How a predicted antibody interface responds to mutations on a glutaredoxin-like domain

The target is a glutaredoxin-like domain from the bacterium Aliicoccus persicus. Glutaredoxins are small proteins best known for thiol-disulfide chemistry. The binder is an antibody Fv, with H: marking its heavy chain and L: its light chain. Residues without a prefix belong to the target. Numbering runs sequentially along each chain as shown, so it won't match the usual antibody schemes.

Target: MKLNFYTRNNCMNCDDGEIQLALALEDYPDVIVEKIDIDTSDALLQKYMLEVPVVEHRGKVIQYGQIDFVTILEYVEKNI

The site is a greasy strip with acids around it. Helical residues A22, L23, F69, V70 and L73 supply most of the nonpolar surface, and E18, E74 and E77 sit on the same helices. A loop adds E26, D27 and P29. A binder therefore has two jobs here: cover the hydrophobic strip and answer the negative charge.

Starting binder, VH then VL: VH: EVKLVESEGGLVQPGSSMKFSCTASGFTFSDRRMAWVRQVPGKGLEWVANILNELGPPDYLDSLKSRFIISRDNAKNILYLQMSSLKSEDTATYYCARFSRRKGLDYWGQGTTLTVSS VL: DIVMTQSQKFMSTSVGDRVSVTCKASQNVLRFLAWYQQKPGQSPKALIYSISKRASGVPDRFTGSGSGTDFTLTINNVQSEDLAYFCQQFFKLSSTFGGGTKLEIK

A model of the two together, with the target as the first chain:
């Protein structure tokens, strides 16, 4: 399983979201997280600038803005 | 088979220091959050501390964080608890345990007893 | 901190009985609730997790129920080795235990 984590620098919710994502995945070391800085692409900025942080799996947004480990853990348990 | 084995306990005087170790086997130790839990004789269980990463911030019971240090050596599969400025109220059996975000404390060691007595 | 309360410290019972051990959380802990069994001279053993799921090797005479803040461990056909039961919330990393319930078995 691979999750995309869309983020940017100087973003408190993004830093908090990364912590929550790590907590959710403690039992799942084989889940790969690709951290994607939206500031590297105008297309990503256009899509996600108002939503970051965004956790996405196979094109589906699981959670955005305020990430909590419960939501992510439930998704991973159900879909792994 | 998951196995957690604590080091030998002891009798110490108030103000002394003591270090417990817990040797883990049967799982990928570096992947798992580990905890110390203690039990005063005839009483309930108390969460002492937990740690996920060698360099990451551990979590402590607030009343103990100034005196107790949890650490781990992932190369040796050993969890540690360094205890200083010991008080009689620290007299307890100390358990090494493995934490799961899904299941809580799924495996426990046999326990090791600390007695702090004048 | 989330306070876990087991209001009954001791419960008298007999082999073959059905007993219910209660646990109350000071706030919603969702499904992050576990039960542990401890026999005399032994370490605690995982019994129930996620409110109602039995740990590996736990017989079906142990049943967990409840939601949010109010939880019950039901023990059918009490055995002579059934002794102490603890609830735990692990919703927060500053995890807490109930005070425990000890069965006095005749």
């Amino acid at each position: 399983m691979k999750l995309n984590f869309y983020t940017r620098n100087n973003c408190m919710n993004c830093d908090d979201g990364e912590i929550q994502l790590a907590l959710a995945l403690e039992d799942y070391p084989d889940v790969i997280v690709e951290k994607i800085d939206i500031d590297t692409s105008d297309a990503l900025l256009q899509k996600y600038m108002l939503e970051v942080p965004v956790v996405e799996h196979r094109g589906k947004v699981i959670q955005y803005g305020q990430i909590d480990f419960v939501t992510i853990l439930e998704y991973v348990e159900k879909n792994i | 088979e998951v196995k957690l084995v604590e080091s030998e306990g002891g009798l110490v005087q108030p103000g002394s220091s003591m270090k417990f170790s817990c040797t883990a086997s049967g799982f990928t130790f570096s992947d798992r959050r580990m905890a110390w839990v203690r039990q005063v004789p005839g009483k309930g269980l108390e969460w002492v501390a937990n740690i996920l990463n060698e360099l990451g911030p551990p979590d402590y019971l607030d009343s103990l964080k100034s005196r107790f240090i949890i650490s781990r050596d992932n190369a040796k599969n050993i969890l540690y608890l360094q205890m200083s400025s010991l008080k009689s109220e620290d007299t307890a059996t100390y358990y090494c345990a493995r934490f799961s975000r899904r299941k809580g404390l799924d495996y426990w060691g046999q326990g090791t007893t600390l007695t702090v007595s004048s | 901190d989330i306070v876990m309360t087991q209001s009954q410290k001791f419960m008298s019972t007999s082999v073959g009985d059905r007993v219910s051990v209660t646990c109350k959380a000071s706030q919603n802990v969702l499904r992050f609730l576990a039960w542990y069994q401890q026999k005399p001279g032994q370490s605690p053993k995982a019994l129930i997790y996620s409110i109602s799921k039995r740990a590996s090797g736990v017989p079906d005479r142990f049943t967990g129920s409840g939601s949010g803040t109010d939880f019950t461990l039901t023990i059918n056909n009490v055995q002579s080795e059934d002794l102490a039961y603890f609830c735990q919330q692990f919703f927060k990393l500053s995890s807490t235990f109930g005070g425990g319930t000890k069965l006095e078995i005749k």

In the starting model, H:R33 and H:R101 form salt bridges with E26, and L:R31 forms one with E77. H:S100 hydrogen-bonds to D27, as do the backbones of H:R101 and H:R102. L:F32 covers F69, V70 and L73, L:F91 sits against F69, L:L30 against V70, and L:L93 against L23. H:D31 touches P29 and H:L52 touches E26.

Both the structures and the changes in binding described here are computed; nobody has measured them. Each round mutates the best design so far, which I'll call the parent.

Round 1. The mutation is L:F32→Y, in CDR-L1. In the model it renders the binder less sticky toward the target. The ring still covers F69, V70 and L73, as phenylalanine did, but the neighboring L:R31 loses its salt bridge with E77. My inference is that tyrosine's added hydroxyl is a poor match for such a nonpolar patch. The parent stays as it was.

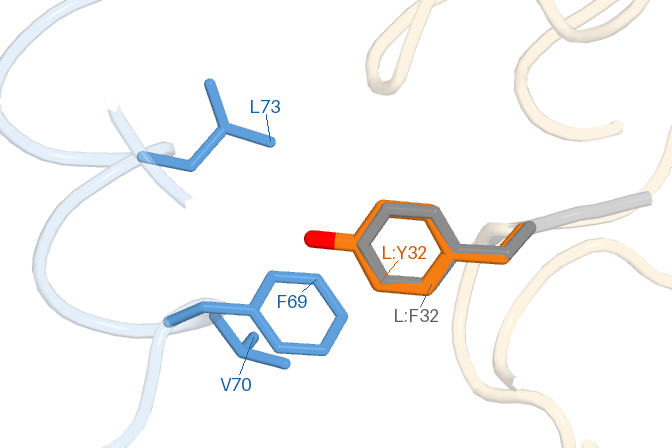
Close-up of L:F32→Y with target residues F69, V70 and L73; the old side chain is gray, the new one orange and the target's residues blue. These views use one predicted model apiece and draw its polar contacts as dashes; a bond that most other predictions lack is treated as absent in the text.

Round 2. Next is H:L52→H, in CDR-H2. Of the parent and this variant, the better predicted binder is neither; they come out about the same. Leucine rests against E26 in the parent, while histidine only grazes it. Meanwhile H:L55, nearby in the same loop, picks up packing on A22 and E26. That new contact may offset the weakened one, which would fit a flat result. The parent is kept.

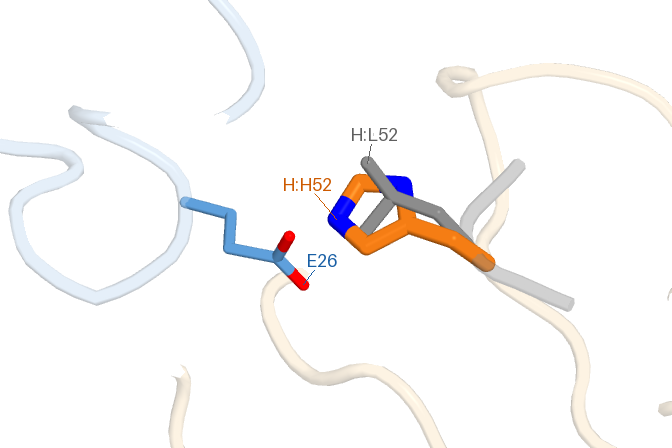
Close-up of H:L52→H beside target residue E26.

Round 3. Two mutations go in together: H:E54→Y in CDR-H2 and H:R102→K in CDR-H3. The predicted binding verdict is favorable. H:E54 has no steady contact with the target, whereas H:Y54 packs on A22. H:R102 gives up its packing on Y28 and E77 when it becomes lysine, but the backbone hydrogen bond to D27 survives. Elsewhere, H:R32 gains a salt bridge with D27 and H:F99 now packs on E26. Swapping an acid for an aromatic ring plausibly suits a site that is both acidic and greasy, though the pair was tested together and neither mutation can claim the gain. Both are carried forward, so the parent now has H:Y54 and H:K102.

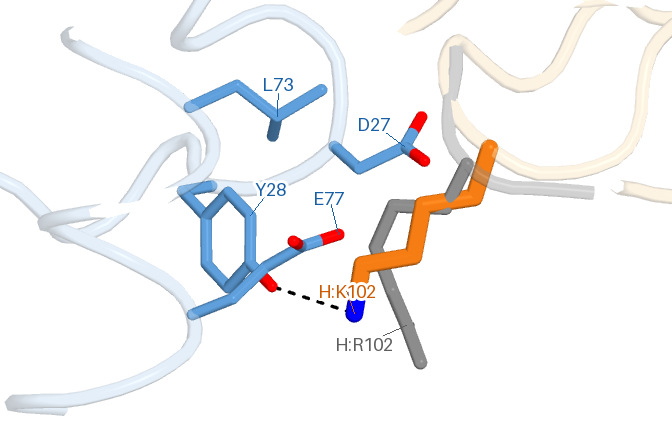
Close-up of H:R102→K with target residues D27, Y28, L73 and E77.

Round 4. H:R101→S and H:K102→S strip two neighboring basic side chains from CDR-H3. The model makes this binder far less sticky toward the target. In the parent, H:R101 does several things at once: a salt bridge with E26, a backbone hydrogen bond to D27, and packing on F69 and L73. H:K102 adds its own backbone hydrogen bond to D27. With both serines in place, the model gives no dependable placement, so there are no new contacts to read. Losing two positive charges opposite an acidic loop is a likely factor, but the two positions can't be separated here. The parent is unchanged.

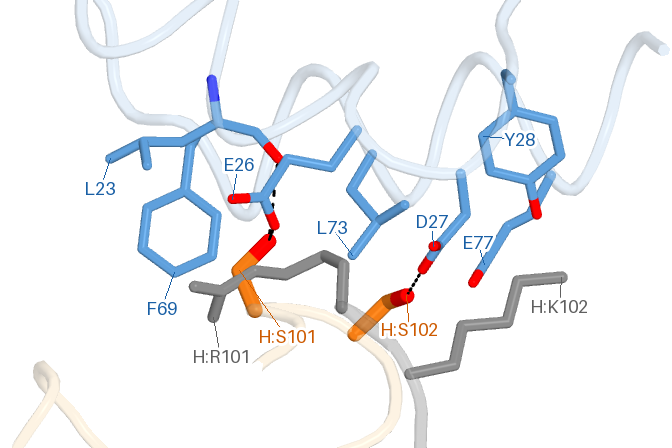
Close-up of H:R101→S and H:K102→S with target residues L23, E26, D27, Y28, F69, L73 and E77.

Round 5. H:R33→S is a single mutation in CDR-H1. Of the two, the better predicted binder is the parent, by a large margin. Serine still manages a hydrogen bond to E26, but the salt bridge is gone. The surroundings shift too: H:R101 loses both its salt bridge with E26 and its backbone bond to D27, and H:F99 leaves E26. New packing appears from H:Y54 on I19, H:S100 on E26 and H:R101 on L23, without rescuing the prediction. The simplest inference is that a small neutral side chain can't replace a positive charge facing E26. The parent stays.

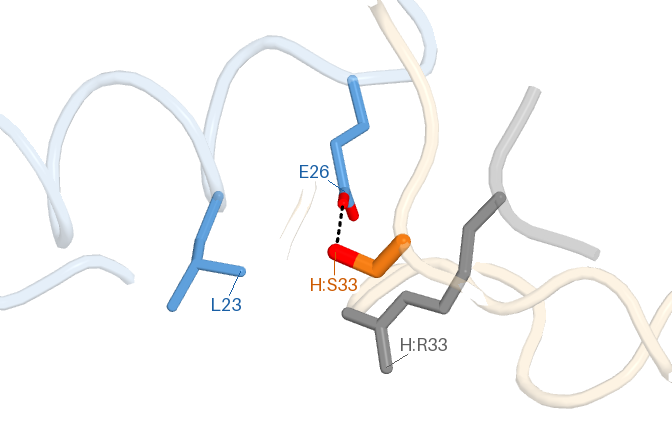
Close-up of H:R33→S with target residues L23 and E26.

Round 6. H:L52→I is paired with L:L30→F. The predicted verdict is neutral. H:L52 makes only a glancing contact with E26 in the current parent, and isoleucine does much the same with L23 and E26. On the light chain, L:L30 packs on V70, while phenylalanine finds no lasting contact. H:L55 gains packing on I19 and L23, which may balance that loss. Neither mutation is carried forward.

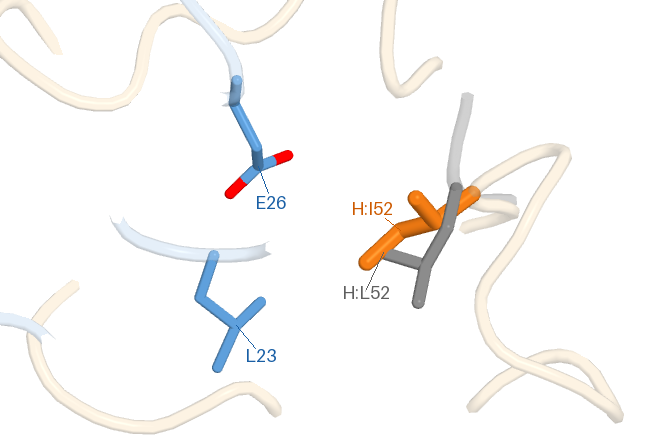
Close-up of H:L52→I with target residues L23 and E26.

Round 7. Three mutations arrive together: H:F99→Y, L:R31→W and L:F32→L. The model renders this binder much less sticky toward the target. The parent has H:F99 against E26, L:R31 in a salt bridge with E77, and L:F32 over F69, V70 and L73. None of the replacements can be placed reliably. Tryptophan has no charge to offer E77, and leucine lacks the aromatic ring of phenylalanine; either could contribute, but the round can't say which matters. The parent holds.

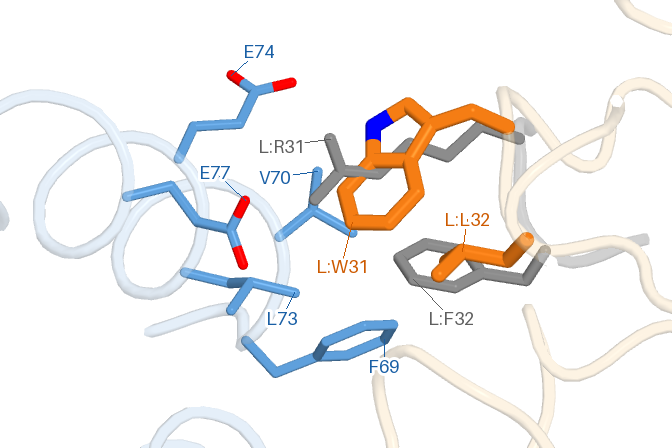
Close-up of L:F32→L and L:R31→W with target residues F69, V70, L73, E74 and E77.

Round 8. This variant combines H:R33→S, H:L52→Y and H:Y54→L. Of the two, the parent is predicted to be the far better binder. It has H:R33 bridged to E26, H:Y54 on A22 and H:L52 just brushing E26, and the variant's versions of all three lack a trustworthy position. H:R33→S was already strongly unfavorable alone, so the lost charge is probably enough to explain much of this. What H:L52→Y and H:Y54→L add is unknown. The parent remains.

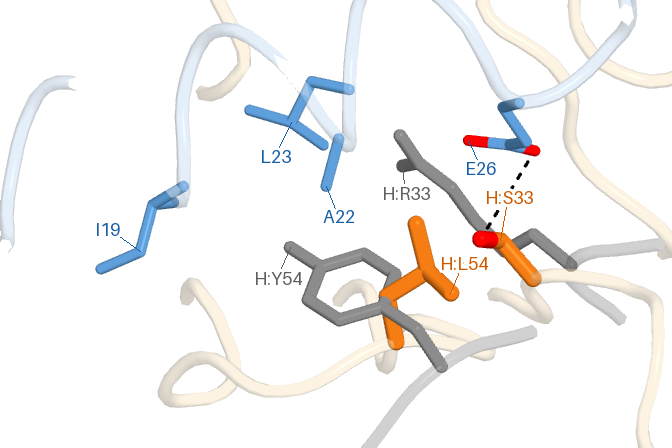
Close-up of H:Y54→L and H:R33→S with target residues I19, A22, L23 and E26.

Round 9. H:K102→R restores the starting residue, alongside L:F91→P and L:L93→M in CDR-L3. The predicted verdict is strongly unfavorable. H:R102 keeps the backbone hydrogen bond to D27 and even regains packing on E77. On the light chain, L:F91 packs on F69 but proline hardly reaches it, L:L93 and its methionine replacement both only skim L23, and L:L30 comes off V70. The loss of an aromatic ring over F69 is a reasonable suspect, not a proven one. The parent is kept.

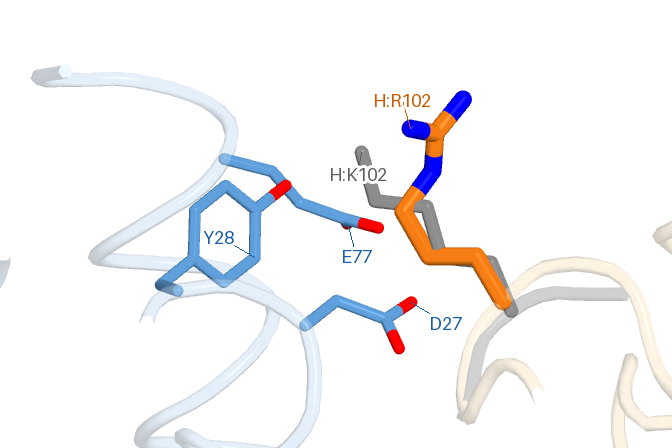
Close-up of H:K102→R with target residues D27, Y28 and E77.

Round 10. H:R33→Q is tried alone. The model makes the binder far less sticky toward the target. Arginine's salt bridge with E26 has no visible successor, since the glutamine variant yields no interface worth reading. Glutamine is polar and larger than serine, yet it too is neutral, so the inference from round 5 still fits: charge matters here. The parent doesn't change.

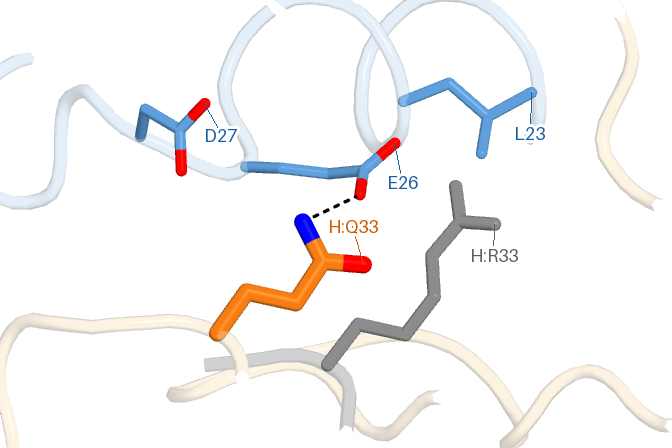
Close-up of H:R33→Q with target residues L23, E26 and D27.

Round 11. The mutations are H:R33→N, H:Y54→M and H:S100→T. Of the parent and this variant, the parent is the much better predicted binder. It offers the E26 salt bridge from H:R33, packing on A22 from H:Y54, and a hydrogen bond to D27 from H:S100. The variant's pose is too uncertain to show what replaces them. Asparagine is another neutral residue at 33, a likely contributor, while the effects of methionine and threonine remain hidden. The parent stands.

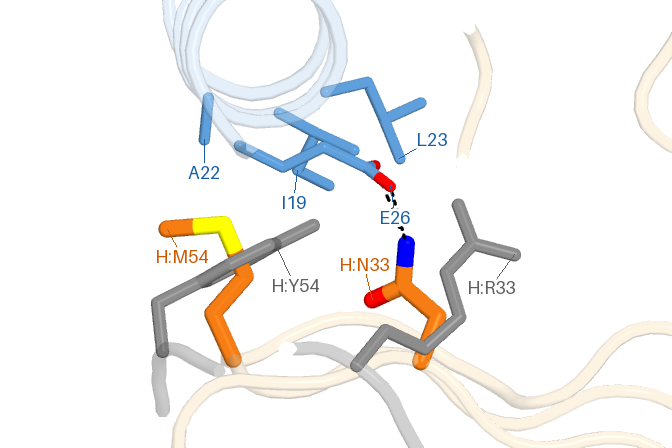
Close-up of H:Y54→M and H:R33→N with target residues I19, A22, L23 and E26.

Round 12. H:R33→H and H:S100→R are joined by L:R31→V. The predicted verdict is heavily unfavorable. The parent's salt bridges from H:R33 to E26 and from L:R31 to E77 are at stake, along with the H:S100 hydrogen bond to D27, and the model can't place any of the new side chains securely. Histidine is mostly uncharged at neutral pH and valine always is, so weaker charge pairing is a fair inference. The extra arginine at H:100 evidently doesn't make up for it. The parent is retained.

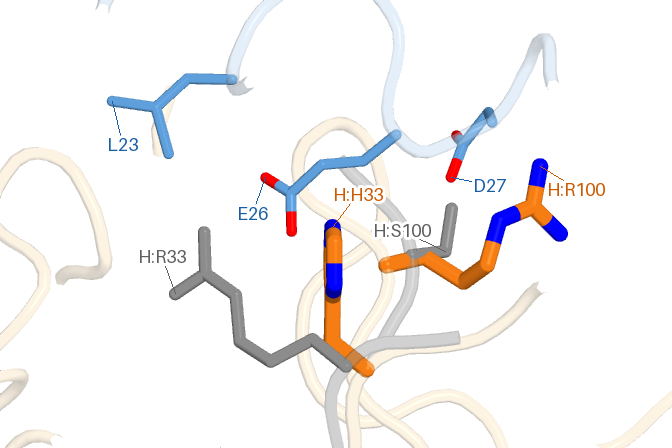
Close-up of H:R33→H and H:S100→R, with the variant laid onto the earlier design's pose, and target residues L23, E26 and D27.

Round 13. H:R101→Y comes with L:R31→E. In the model this renders the binder far less sticky toward the target. H:R101 anchors the parent through E26, D27, F69 and L73, and L:R31 pairs with E77. The variant has no well-defined pose. Glutamate at L:31 would set a negative charge where the parent meets E77 with a positive one, and tyrosine gives up the charge facing E26. Both changes look costly, but their shares can't be divided. The parent carries on.

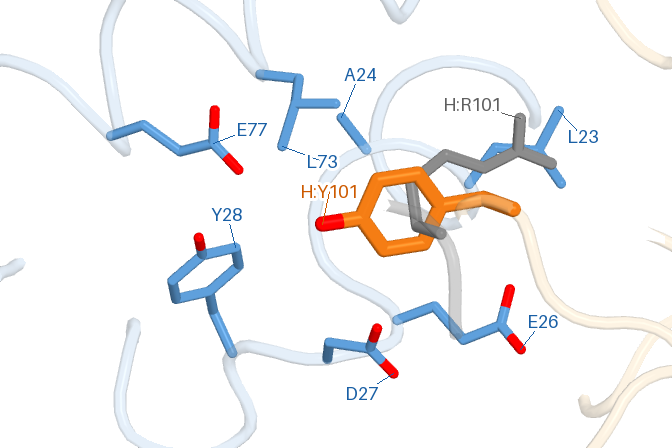
Close-up of H:R101→Y with target residues L23, A24, E26, D27, Y28, L73 and E77.

Round 14. L:F32→Y returns, now with L:F91→I. Of the two, the parent is the better predicted binder, by a plain margin. Tyrosine keeps F69 and V70 but loses L73, and isoleucine only skims F69, where phenylalanine packs. Since L:F32→Y was also unfavorable alone, the added polarity may again be part of the problem; the isoleucine's own effect isn't isolated. Neither mutation is kept.

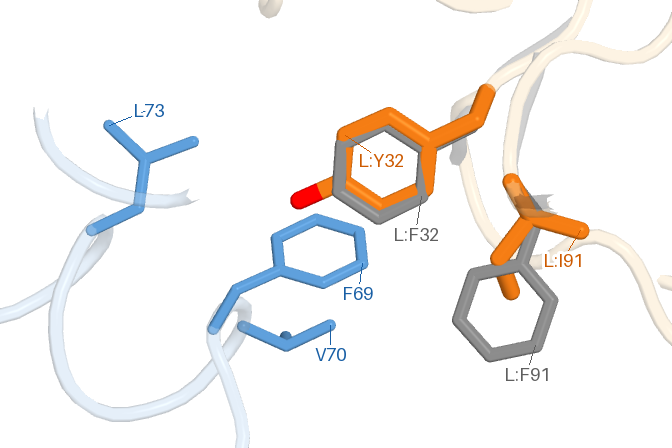
Close-up of L:F32→Y and L:F91→I with target residues F69, V70 and L73.

Round 15. H:F99→G is combined with L:F91→Y. The predicted verdict is unfavorable. Glycine has no side chain to pack on E26 as H:F99 does, and L:Y91 touches F69 and V70 only lightly. H:R101 also rearranges: it trades its E26 salt bridge and D27 backbone bond for a backbone bond to E26 and packing on L23. H:D106 ends up near D27, an unhelpful pairing of like charges. Which mutation drives this is unclear. The parent stays in place.

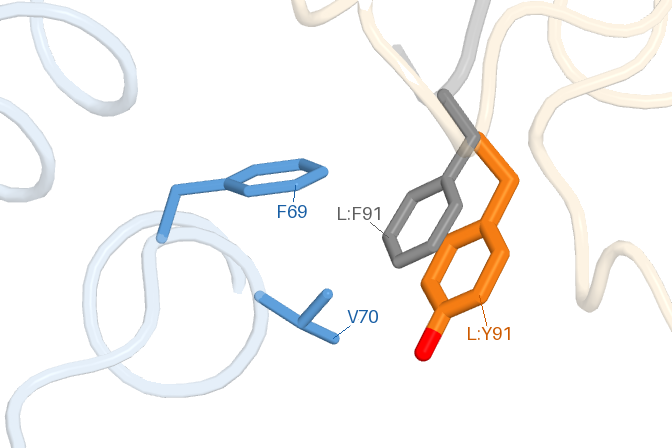
Close-up of L:F91→Y with target residues F69 and V70.

Round 16. Three mutations are made: H:D31→E, H:P57→V and L:K92→G. The model renders the binder stickier toward the target. H:E31 packs on P29 just as H:D31 did, H:57 has no steady contact before or after, and L:G92 merely skims L23 and F69. The clearer changes are nearby: H:L55 packs on E18 and I19, and L:L93 packs on L23. Against that, H:R32 loses its salt bridge with D27 and L:F32 lets go of V70. The contacts don't single out a cause. All three mutations join the parent.

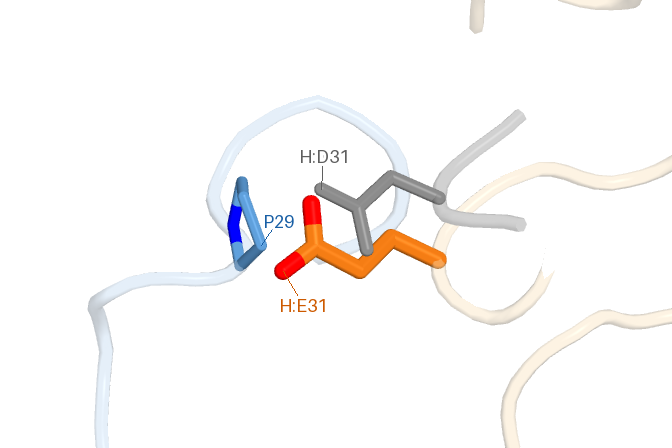
Close-up of H:D31→E with target residue P29.

Round 17. H:P58→S is a single mutation in CDR-H2. Of the two, the better predicted binder is the variant. Neither proline nor serine at 58 has a steady contact with the target, so any benefit must be indirect. H:Y54, in the same loop, gains a hydrogen bond to E18 and packs on it, while H:L55 drops its contacts with E18 and I19. Exchanging a greasy contact for a polar one beside an acid is a plausible gain, but the contacts don't show how residue 58 brings it about. H:S58 is carried forward.

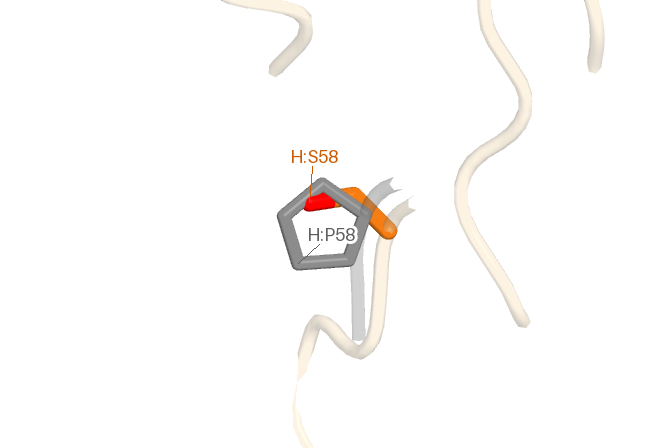
Close-up of H:P58→S, with no target residue close enough to be drawn.

This last parent is the best design overall, and it is predicted to bind far better than the starting one. It differs by H:D31→E, H:E54→Y, H:P57→V, H:P58→S, H:R102→K and L:K92→G.

Final binder, VH then VL: VH: EVKLVESEGGLVQPGSSMKFSCTASGFTFSERRMAWVRQVPGKGLEWVANILNYLGVSDYLDSLKSRFIISRDNAKNILYLQMSSLKSEDTATYYCARFSRKKGLDYWGQGTTLTVSS VL: DIVMTQSQKFMSTSVGDRVSVTCKASQNVLRFLAWYQQKPGQSPKALIYSISKRASGVPDRFTGSGSGTDFTLTINNVQSEDLAYFCQQFFGLSSTFGGGTKLEIK

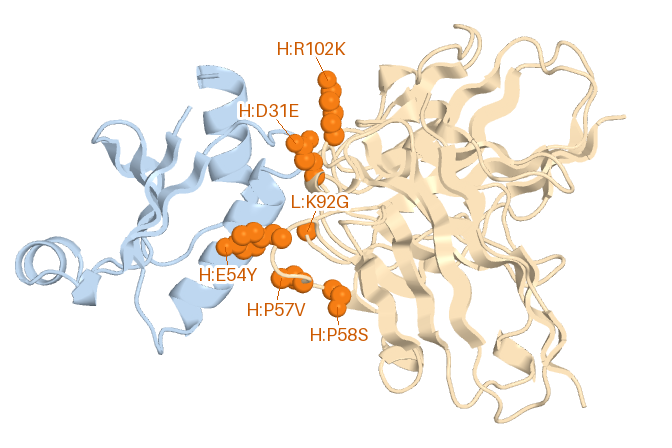
The whole final complex, with the target pale blue, the binder pale orange, and the side chains that differ from the start shown as orange spheres.

So what does this target want from a binder? The predictions favor positive charge facing its acids, above all at H:33. Arginine there pairs with E26, and serine or glutamine alone was strongly unfavorable; asparagine and histidine also failed, though in company. H:R101 and L:R31 look valuable for similar reasons, bridging to E26 and E77, but they were only ever replaced alongside other mutations.

Over the F69, V70 and L73 strip, the predictions favor nonpolar aromatic side chains. Phenylalanine at L:32 beats tyrosine in a clean comparison. Phenylalanine at L:91 is also the safer choice, since proline, isoleucine and tyrosine all appeared in losing combinations. At H:54, tyrosine can cover A22 and reach E18, and it arrived in a favorable pair. H:S100 is best left alone until someone tests it singly.

There is room to explore at H:52, where histidine was neutral alone and isoleucine was neutral with a partner. H:58 shows that a residue without direct contact can still matter. The things to avoid are neutral replacements for H:R33, added polarity at L:32, and, more tentatively, new acids facing E26, D27 or E77.